Editing a nanobody against a bacterial ferritin-like protein

An arginine on a loop of the target, a bacterial ferritin-like domain-containing protein, meets framework, CDR2 and CDR3 residues of the starting nanobody. Beside it, helices present glutamines and both acidic and basic side chains. All structures and effects on binding described here are computational predictions, not measurements.

Target: MPANSLNDLFRHGLGDIYDAEQQILAVLDQMETETADETIRNRVRKHRDETEQQIQNLERCFELLSAQAPRVQCAAIRGLRDEKRAFQQENPSEQALEVFNLDAANKTEHYEIASYRGLIDQARALGQDDIRRLLEQNLRQEEEMSRWIEEHQPQVLERMQGGTRPRR

Starting nanobody: EVQLVESGGGLVQPGGSLRLSCAASGFTFTFYRMAWFRQAPGKEREFVAESGYRRKAVYGASVVGRFTMSRDDSKNTVYLQMNSLRAEDTAVYYCAARDLFGGYDEYDYWGQGTLVTVSS

The predicted pose of the binder on its target:
């Protein structure tokens, strides 16, 4: 879809983040089954449920526009997934993978935060108040997840620095 | 080892309905978006519908409002309910699958197709 107007750009961006959230949902489903640490696993499960709600909110945005989601593939999230797969192929230690995964999750959250802030600004400029409020709900959840990751990152780094044997 | 097997094609009157099925095997179904395409004689393959895990289906302009795609992840199966059929809907209908992370024109697997004929 060519982006020749603000409305076209907005619809394209909604399609992009919509695709991104579905990619992220699949990663979170996998991550939940792969995470041994109960505290992290519980937060991943919560965020998976939040991501499902975010997908529903985005579908409501398309309903409010009387439009289908465009067939757009989010290259940024694909790139982050490919980056993780490449790192795993280097056979990292469990501690290194733990640090890498948490850092990659936070990169993902910051991509989403930036995307939602941009879309909220566009929604405001277009006078799309109901859509803006739905996007703000999604943004708030992504900000909370990013804060949680950043608060728990020191513990993961400490395990890598102080521990040579994984507990998982 | 991957198989996509369409069924449910046949002859139907204009204005009638038909339901197609596509059973998938050989890959993790929830990591794939499933799609329906169709090809009429002498024409290029046309996008009909696509649906993914926890994703609302999207439709080609020529069928929106008349066709409904659904997905049953527990049976690794997708369906295409075709209502208000027209002569222009006559085609071979193909099931296709693409990686969740792939682009919309990167379908990895295709079925053999099932013929739908809309004729009086």
């Amino acid at each position: 879809m060519p982006a020749n107007s603000l409305n076209d750009l907005f619809r394209h961006g909604l399609g992009d983040i919509y695709d991104a959230e579905q990619q992220i949902l699949a990663v979170l489903d996998q991550m939940e089954t792969e995470t041994a640490d109960e505290t992290i696993r519980n937060r991943v499960r919560k965020h998976r449920d939040e991501t499902e709600q975010q997908i529903q909110n985005l579908e409501r945005c398309f309903e409010l526009l009387s439009a289908q989601a465009p067939r757009v593939q989010c290259a940024a999230i694909r790139g982050l997934r490919d980056e993780k797969r490449a790192f795993q192929q280097e056979n990292p230690s469990e501690q290194a993978l733990e640090v890498f995964n948490l850092d990659a999750a936070n990169k993902t959250e910051h991509y989403e935060i930036a995307s939602y802030r941009g879309l909220i600004d566009q929604a405001r400029a277009l006078g799309q108040d109901d859509i803006r409020r739905l996007l703000e709900q999604n943004l708030r959840q992504e900000e909370e997840m990013s804060r949680w990751i950043e608060e728990h990152q020191p513990q993961v780094l400490e395990r890598m620095q102080g521990g040579t044997r994984p507990r998982r | 080892e991957v198989q996509l097997v369409e069924s449910g094609g046949g002859l139907v009157q204009p204005g009638g309905s038909l339901r197609l099925s596509c059973a998938a095997s050989g890959f993790t179904f929830t990591f794939y978006r499933m799609a329906w395409f169709r090809q009429a004689p002498g024409k290029e393959r046309e996008f009909v519908a696509e649906s993914g895990y926890r994703r609302k289906a999207v439709y080609g302009a020529s069928v929106v409002g008349r066709f409904t795609m659904s997905r049953d992840d527990s049976k690794n199966t997708v369906y295409l309910q075709m209502n208000s059929l027209r002569a222009e809907d006559t085609a071979v209908y193909y099931c296709a699958a693409r990686d969740l992370f792939g682009g919309y024109d990167e379908y990895d697997y295709w079925g053999q197709g099932t013929l739908v004929t809309v004729s009086s």

Numbering is sequential along each chain. Edits are always in the nanobody, and each variant is built on and compared with the working design, the best so far.

The first variant is G102N+Y104Q, in CDR3. G102 grazes target Q73 and R78, while Y104 packs against the loop arginine, R71, and forms a backbone hydrogen bond with it. The pair is predicted to be neutral and is not kept. Q104 makes the same contacts and N102 remains peripheral, suggesting that position 104 needs no aromatic ring.

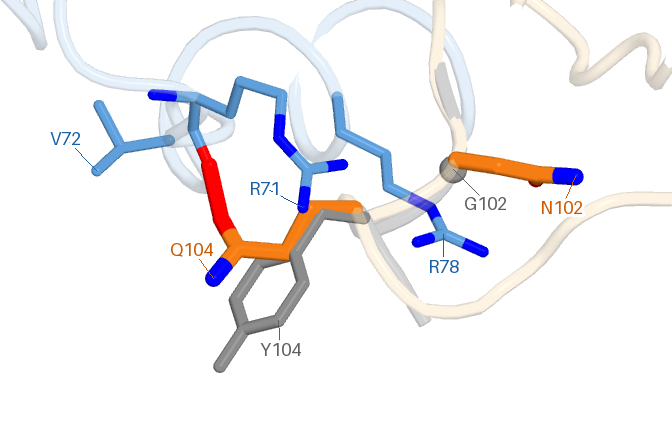
G102N+Y104Q is shown near target R71, V72 and R78, with old side chains gray, new ones orange and target residues blue. Dashes in these pictures mark polar contacts in a single prediction; the discussion ignores those that don't recur across predictions.

R33G+F101I changes a CDR1 arginine that forms a salt bridge with target D19, and a CDR3 phenylalanine that rests on target Q23, V27 and R81. This is predicted to impair binding severely. The model cannot place the nanobody with confidence, so neither edit can be singled out.

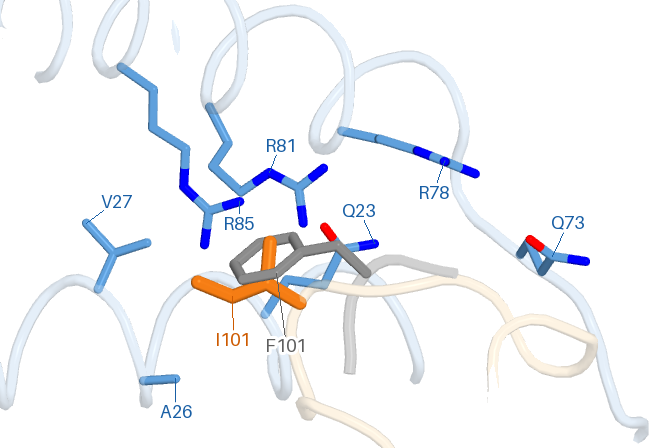
F101I is shown with target Q23, A26, V27, Q73, R78 and R81.

F31N replaces a CDR1 ring that only brushes target A26. The edit is predicted to be strongly beneficial and enters the working design. N31 has no persistent target contact. Elsewhere, nanobody V58 gains packing on target A69 while some other contacts lapse, which does not explain the gain. A polar residue may simply suit this peripheral position better than a large hydrophobic one.

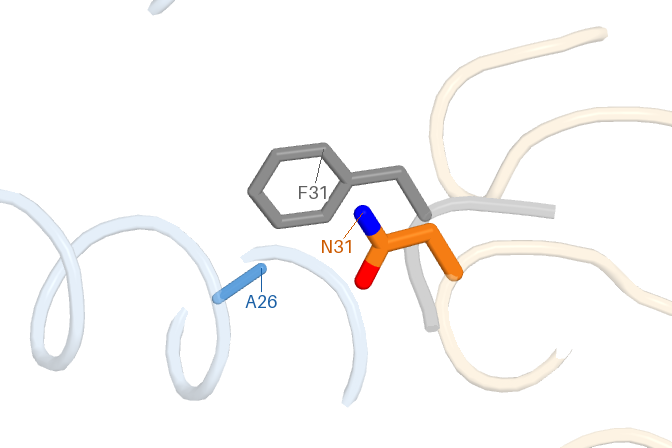
F31N is shown beside target A26.

In Y59D+F101W, the CDR2 tyrosine has a backbone hydrogen bond to target Q68, and F101 covers target Q23, A26, V27 and R81. Binding is predicted to suffer greatly. D59 retains the backbone bond, while W101 hydrogen-bonds to Q23 but loses V27 and the backbone bond to target Q73. The larger ring may fit poorly, though the aspartate could also be responsible.

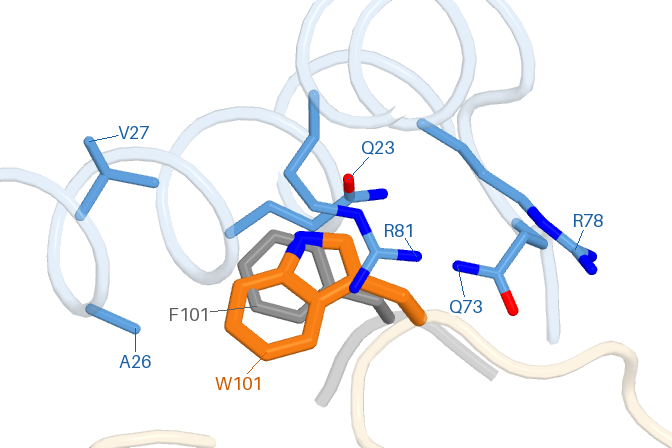
F101W is shown among target Q23, A26, V27, Q73, R78 and R81.

R33Y+G103S alters the partner of target D19 and a CDR3 glycine at the fringe of target Q73 and R78. The combination is predicted to be highly deleterious. Y33 hydrogen-bonds to target Q22 in place of the salt bridge, S103 stays marginal, and nanobody E106 loses its salt bridge with target R78. Ring bulk or lost glycine flexibility might disturb CDR3.

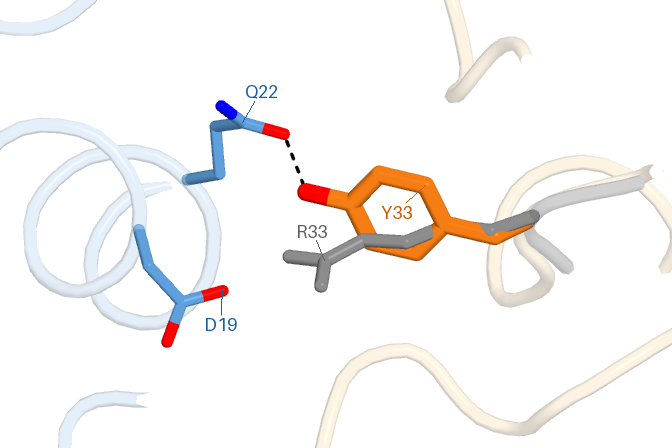
R33Y is shown with target D19 and Q22.

Y59G+Y107P replaces the tyrosine whose backbone bonds to target Q68 and a CDR3 tyrosine that hydrogen-bonds to target R71. A large loss of binding is predicted, and no reliable arrangement of the complex emerges. Glycine loosens a backbone and proline constrains it, so either could upset the nanobody's local shape.

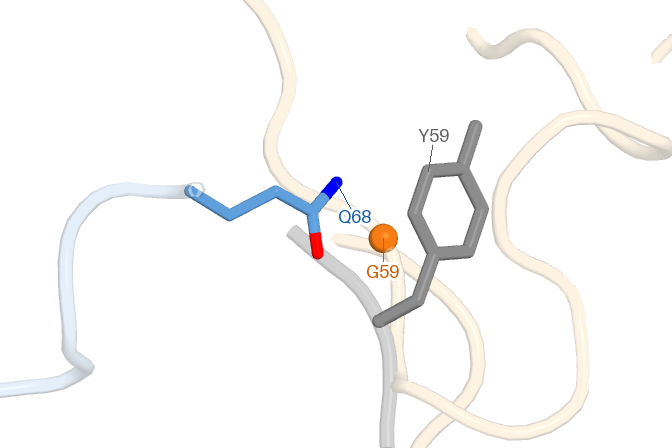
Y59G is shown next to target Q68.

V58F changes a CDR2 valine nestled against target Q68, A69 and R71. This single edit is predicted to impair binding sharply. F58 still reaches Q68 and R71 but loses A69, and nanobody R55 parts from target E52 and I55. A rigid ring is probably too bulky here and shifts CDR2.

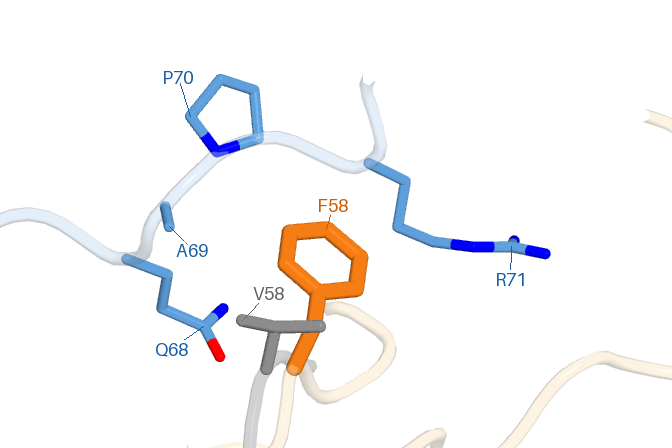
V58F is shown against target Q68, A69, P70 and R71.

Next is T30R+L100V. T30 in CDR1 has no lasting target contact, and L100 in CDR3 skims target Q23 and A26. The pair is predicted to improve binding, and both edits are carried forward. V100 packs on target Q22, and nanobody R55 gains a salt bridge with target E59. R30 lies near target R48, a like charge, but later models also pair it with target D29. That pairing or the compact valine's fit could account for the gain.

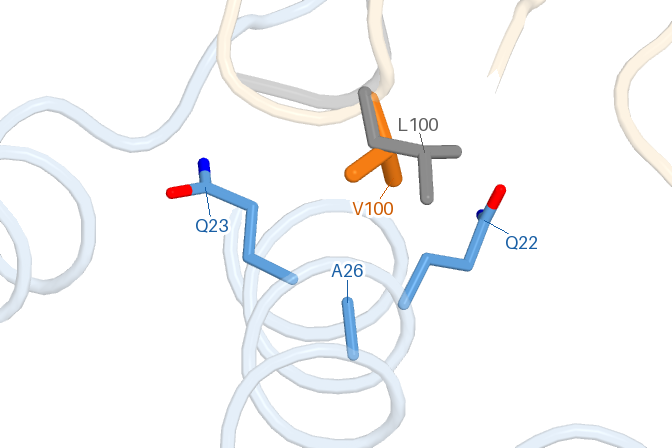
L100V is shown with target Q22, Q23 and A26.

R55I+Y104P edits a CDR2 arginine that packs on target Q22 and I55 and forms salt bridges with target E52 and E59, along with Y104, now only lightly touching target R71. The variant is predicted to be beneficial and becomes the working design. The new isoleucine preserves the packing, while nanobody R54 takes up the salt bridge with E52. P104 restores the backbone bond to R71 and packs on it and target V72, and nanobody E50 pairs with R71. Proline may hold CDR3 in a suitable shape, though its share of the gain is not isolated.

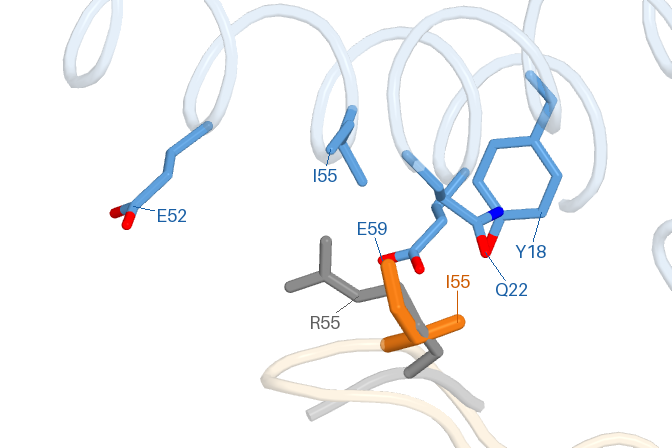
R55I is shown with target Y18, Q22, E52, I55 and E59.

K56R+F101L changes a CDR2 lysine that lies against target E59 and forms a salt bridge with target E63, plus the ring over target Q23, A26, V27 and R81. The prediction is strongly deleterious. R56 reproduces the lysine's contacts, whereas L101 loses V27 and the backbone bond to target R78, and nanobody V100 leaves target Q22. Leucine is the likelier cause, perhaps because it covers this patch less well than a flat phenyl ring.

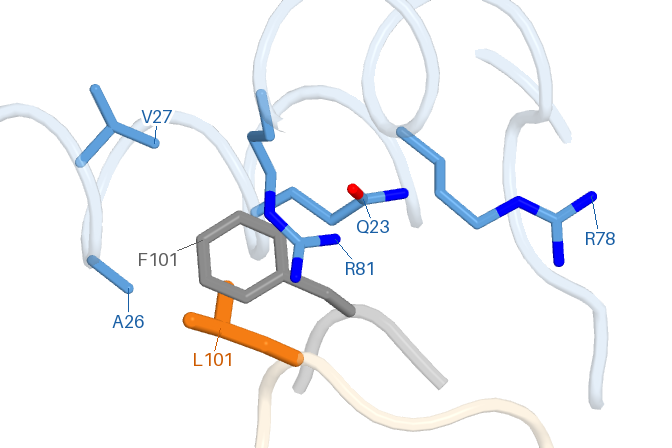
F101L is shown with target Q23, A26, V27, R78 and R81.

In I55T+V58M, the isoleucine packs on target Q22 and I55, and the valine on target Q68 and R71. The result is predicted to be neutral, so the working design stands. T55 holds on to Q22 alone and M58 to R71, while nanobody Y53 gains packing on target L25. Flexible methionine may adapt where phenylalanine could not.

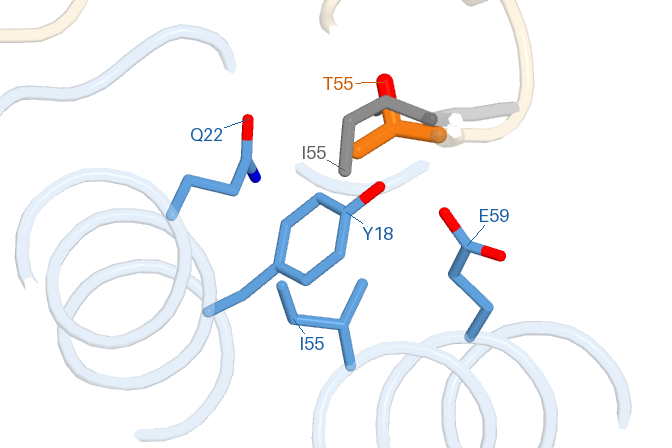
I55T is shown with target Y18, Q22, I55 and E59.

N31S+Y107R swaps an asparagine with no stable target contact and the tyrosine hydrogen-bonded to target R71. These edits are predicted to impair binding. S31 also stays clear of the target, while R107 gives up the hydrogen bond and brings a positive charge close to R71. Repulsion is a plausible reason.

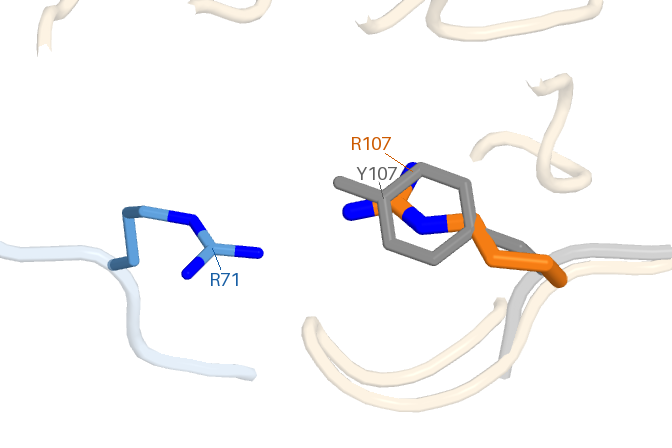
Y107R is shown beside target R71.

N31D+K56N changes that same asparagine and the lysine engaging target E59 and E63. Predicted binding is essentially unchanged, and the pair is set aside. D31 makes no regular contact. N56 loses the E63 salt bridge but keeps its packing and backbone bond to E59 and adds another hydrogen bond there, which may compensate.

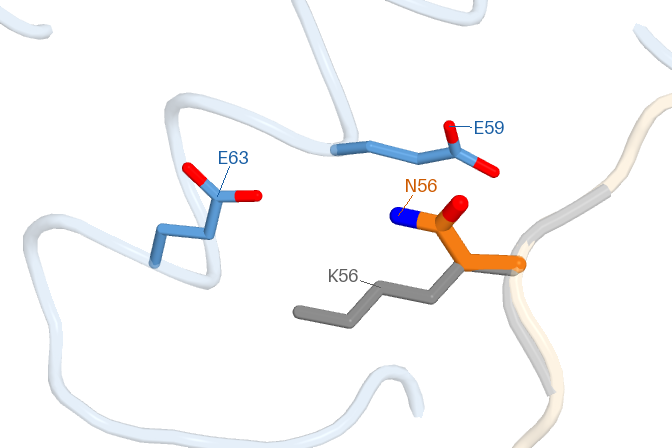
K56N is shown with target E59 and E63.

R30H+D99K replaces residues in salt bridges: R30 with target D29, and CDR3's D99 with target R81. The variant is predicted to be deleterious. Neither new residue holds a contact, and nanobody F101 loses its backbone bond to target R78. Histidine is shorter and mostly uncharged, and lysine has the wrong charge for R81, so both may contribute.

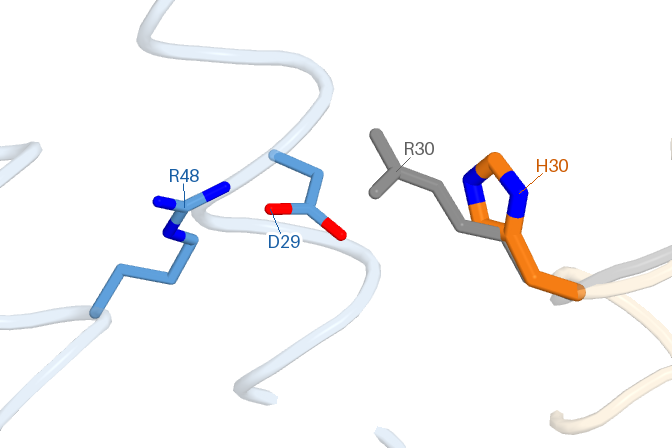
R30H is shown with target D29 and R48.

In R33N+R54K, R33 bonds to target D19 and Q22, while R54 packs and pairs with target E52. The edits are predicted to be neutral and are not adopted. K54 preserves the E52 contacts, though it lies near positively charged target R48, and N33 only grazes Q22. The D19 salt bridge therefore seems dispensable, at least in this background.

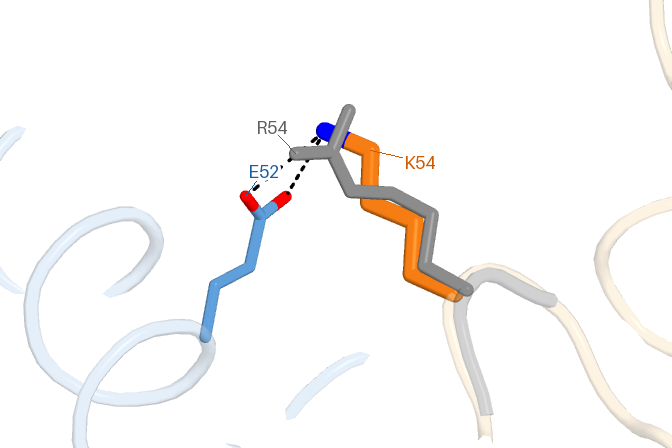
R54K is shown with target E52.

The best design overall carries T30R+F31N+R55I+L100V+Y104P. It has a confidently modelled interface and is predicted to bind far better than the starting nanobody.

Final nanobody: EVQLVESGGGLVQPGGSLRLSCAASGFTFRNYRMAWFRQAPGKEREFVAESGYRIKAVYGASVVGRFTMSRDDSKNTVYLQMNSLRAEDTAVYYCAARDVFGGPDEYDYWGQGTLVTVSS

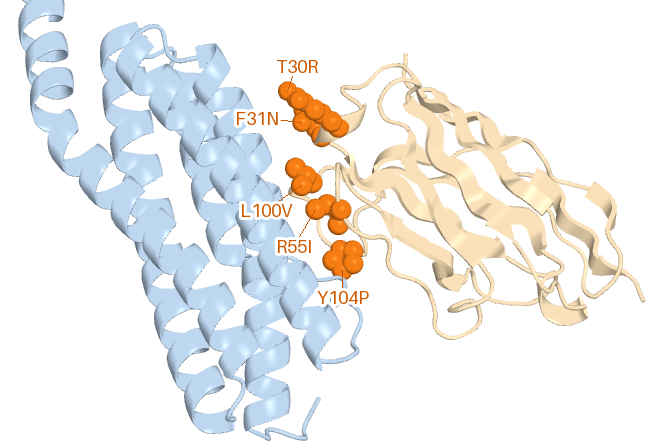
The final complex is shown with the target pale blue, the nanobody pale orange and side chains that differ from the start as orange spheres.

For this target, the predictions favor surrounding its R71 with nanobody F47, E50, V58, P104 and Y107, which supply packing, an opposite charge and hydrogen bonds. They also favor phenylalanine at nanobody position 101, over target Q23, A26, V27 and R81. Every variant replacing it fares much worse, although each carries a second edit. The same caveat applies to keeping Y59 beside target Q68.

Around these contacts, the favored design matches charges: nanobody R30 with target D29, arginine or lysine at 54 with target E52, and nanobody D99 and E106 with target R81 and R78. Modest, uncharged side chains at 55 and 100 suffice against target Q22, and asparagine appears acceptable at 33 and 56. Position 31 is best kept small and polar. The predictions argue most directly against phenylalanine at 31 or 58, and more tentatively against positive charge at 99 or 107, facing the target's arginines.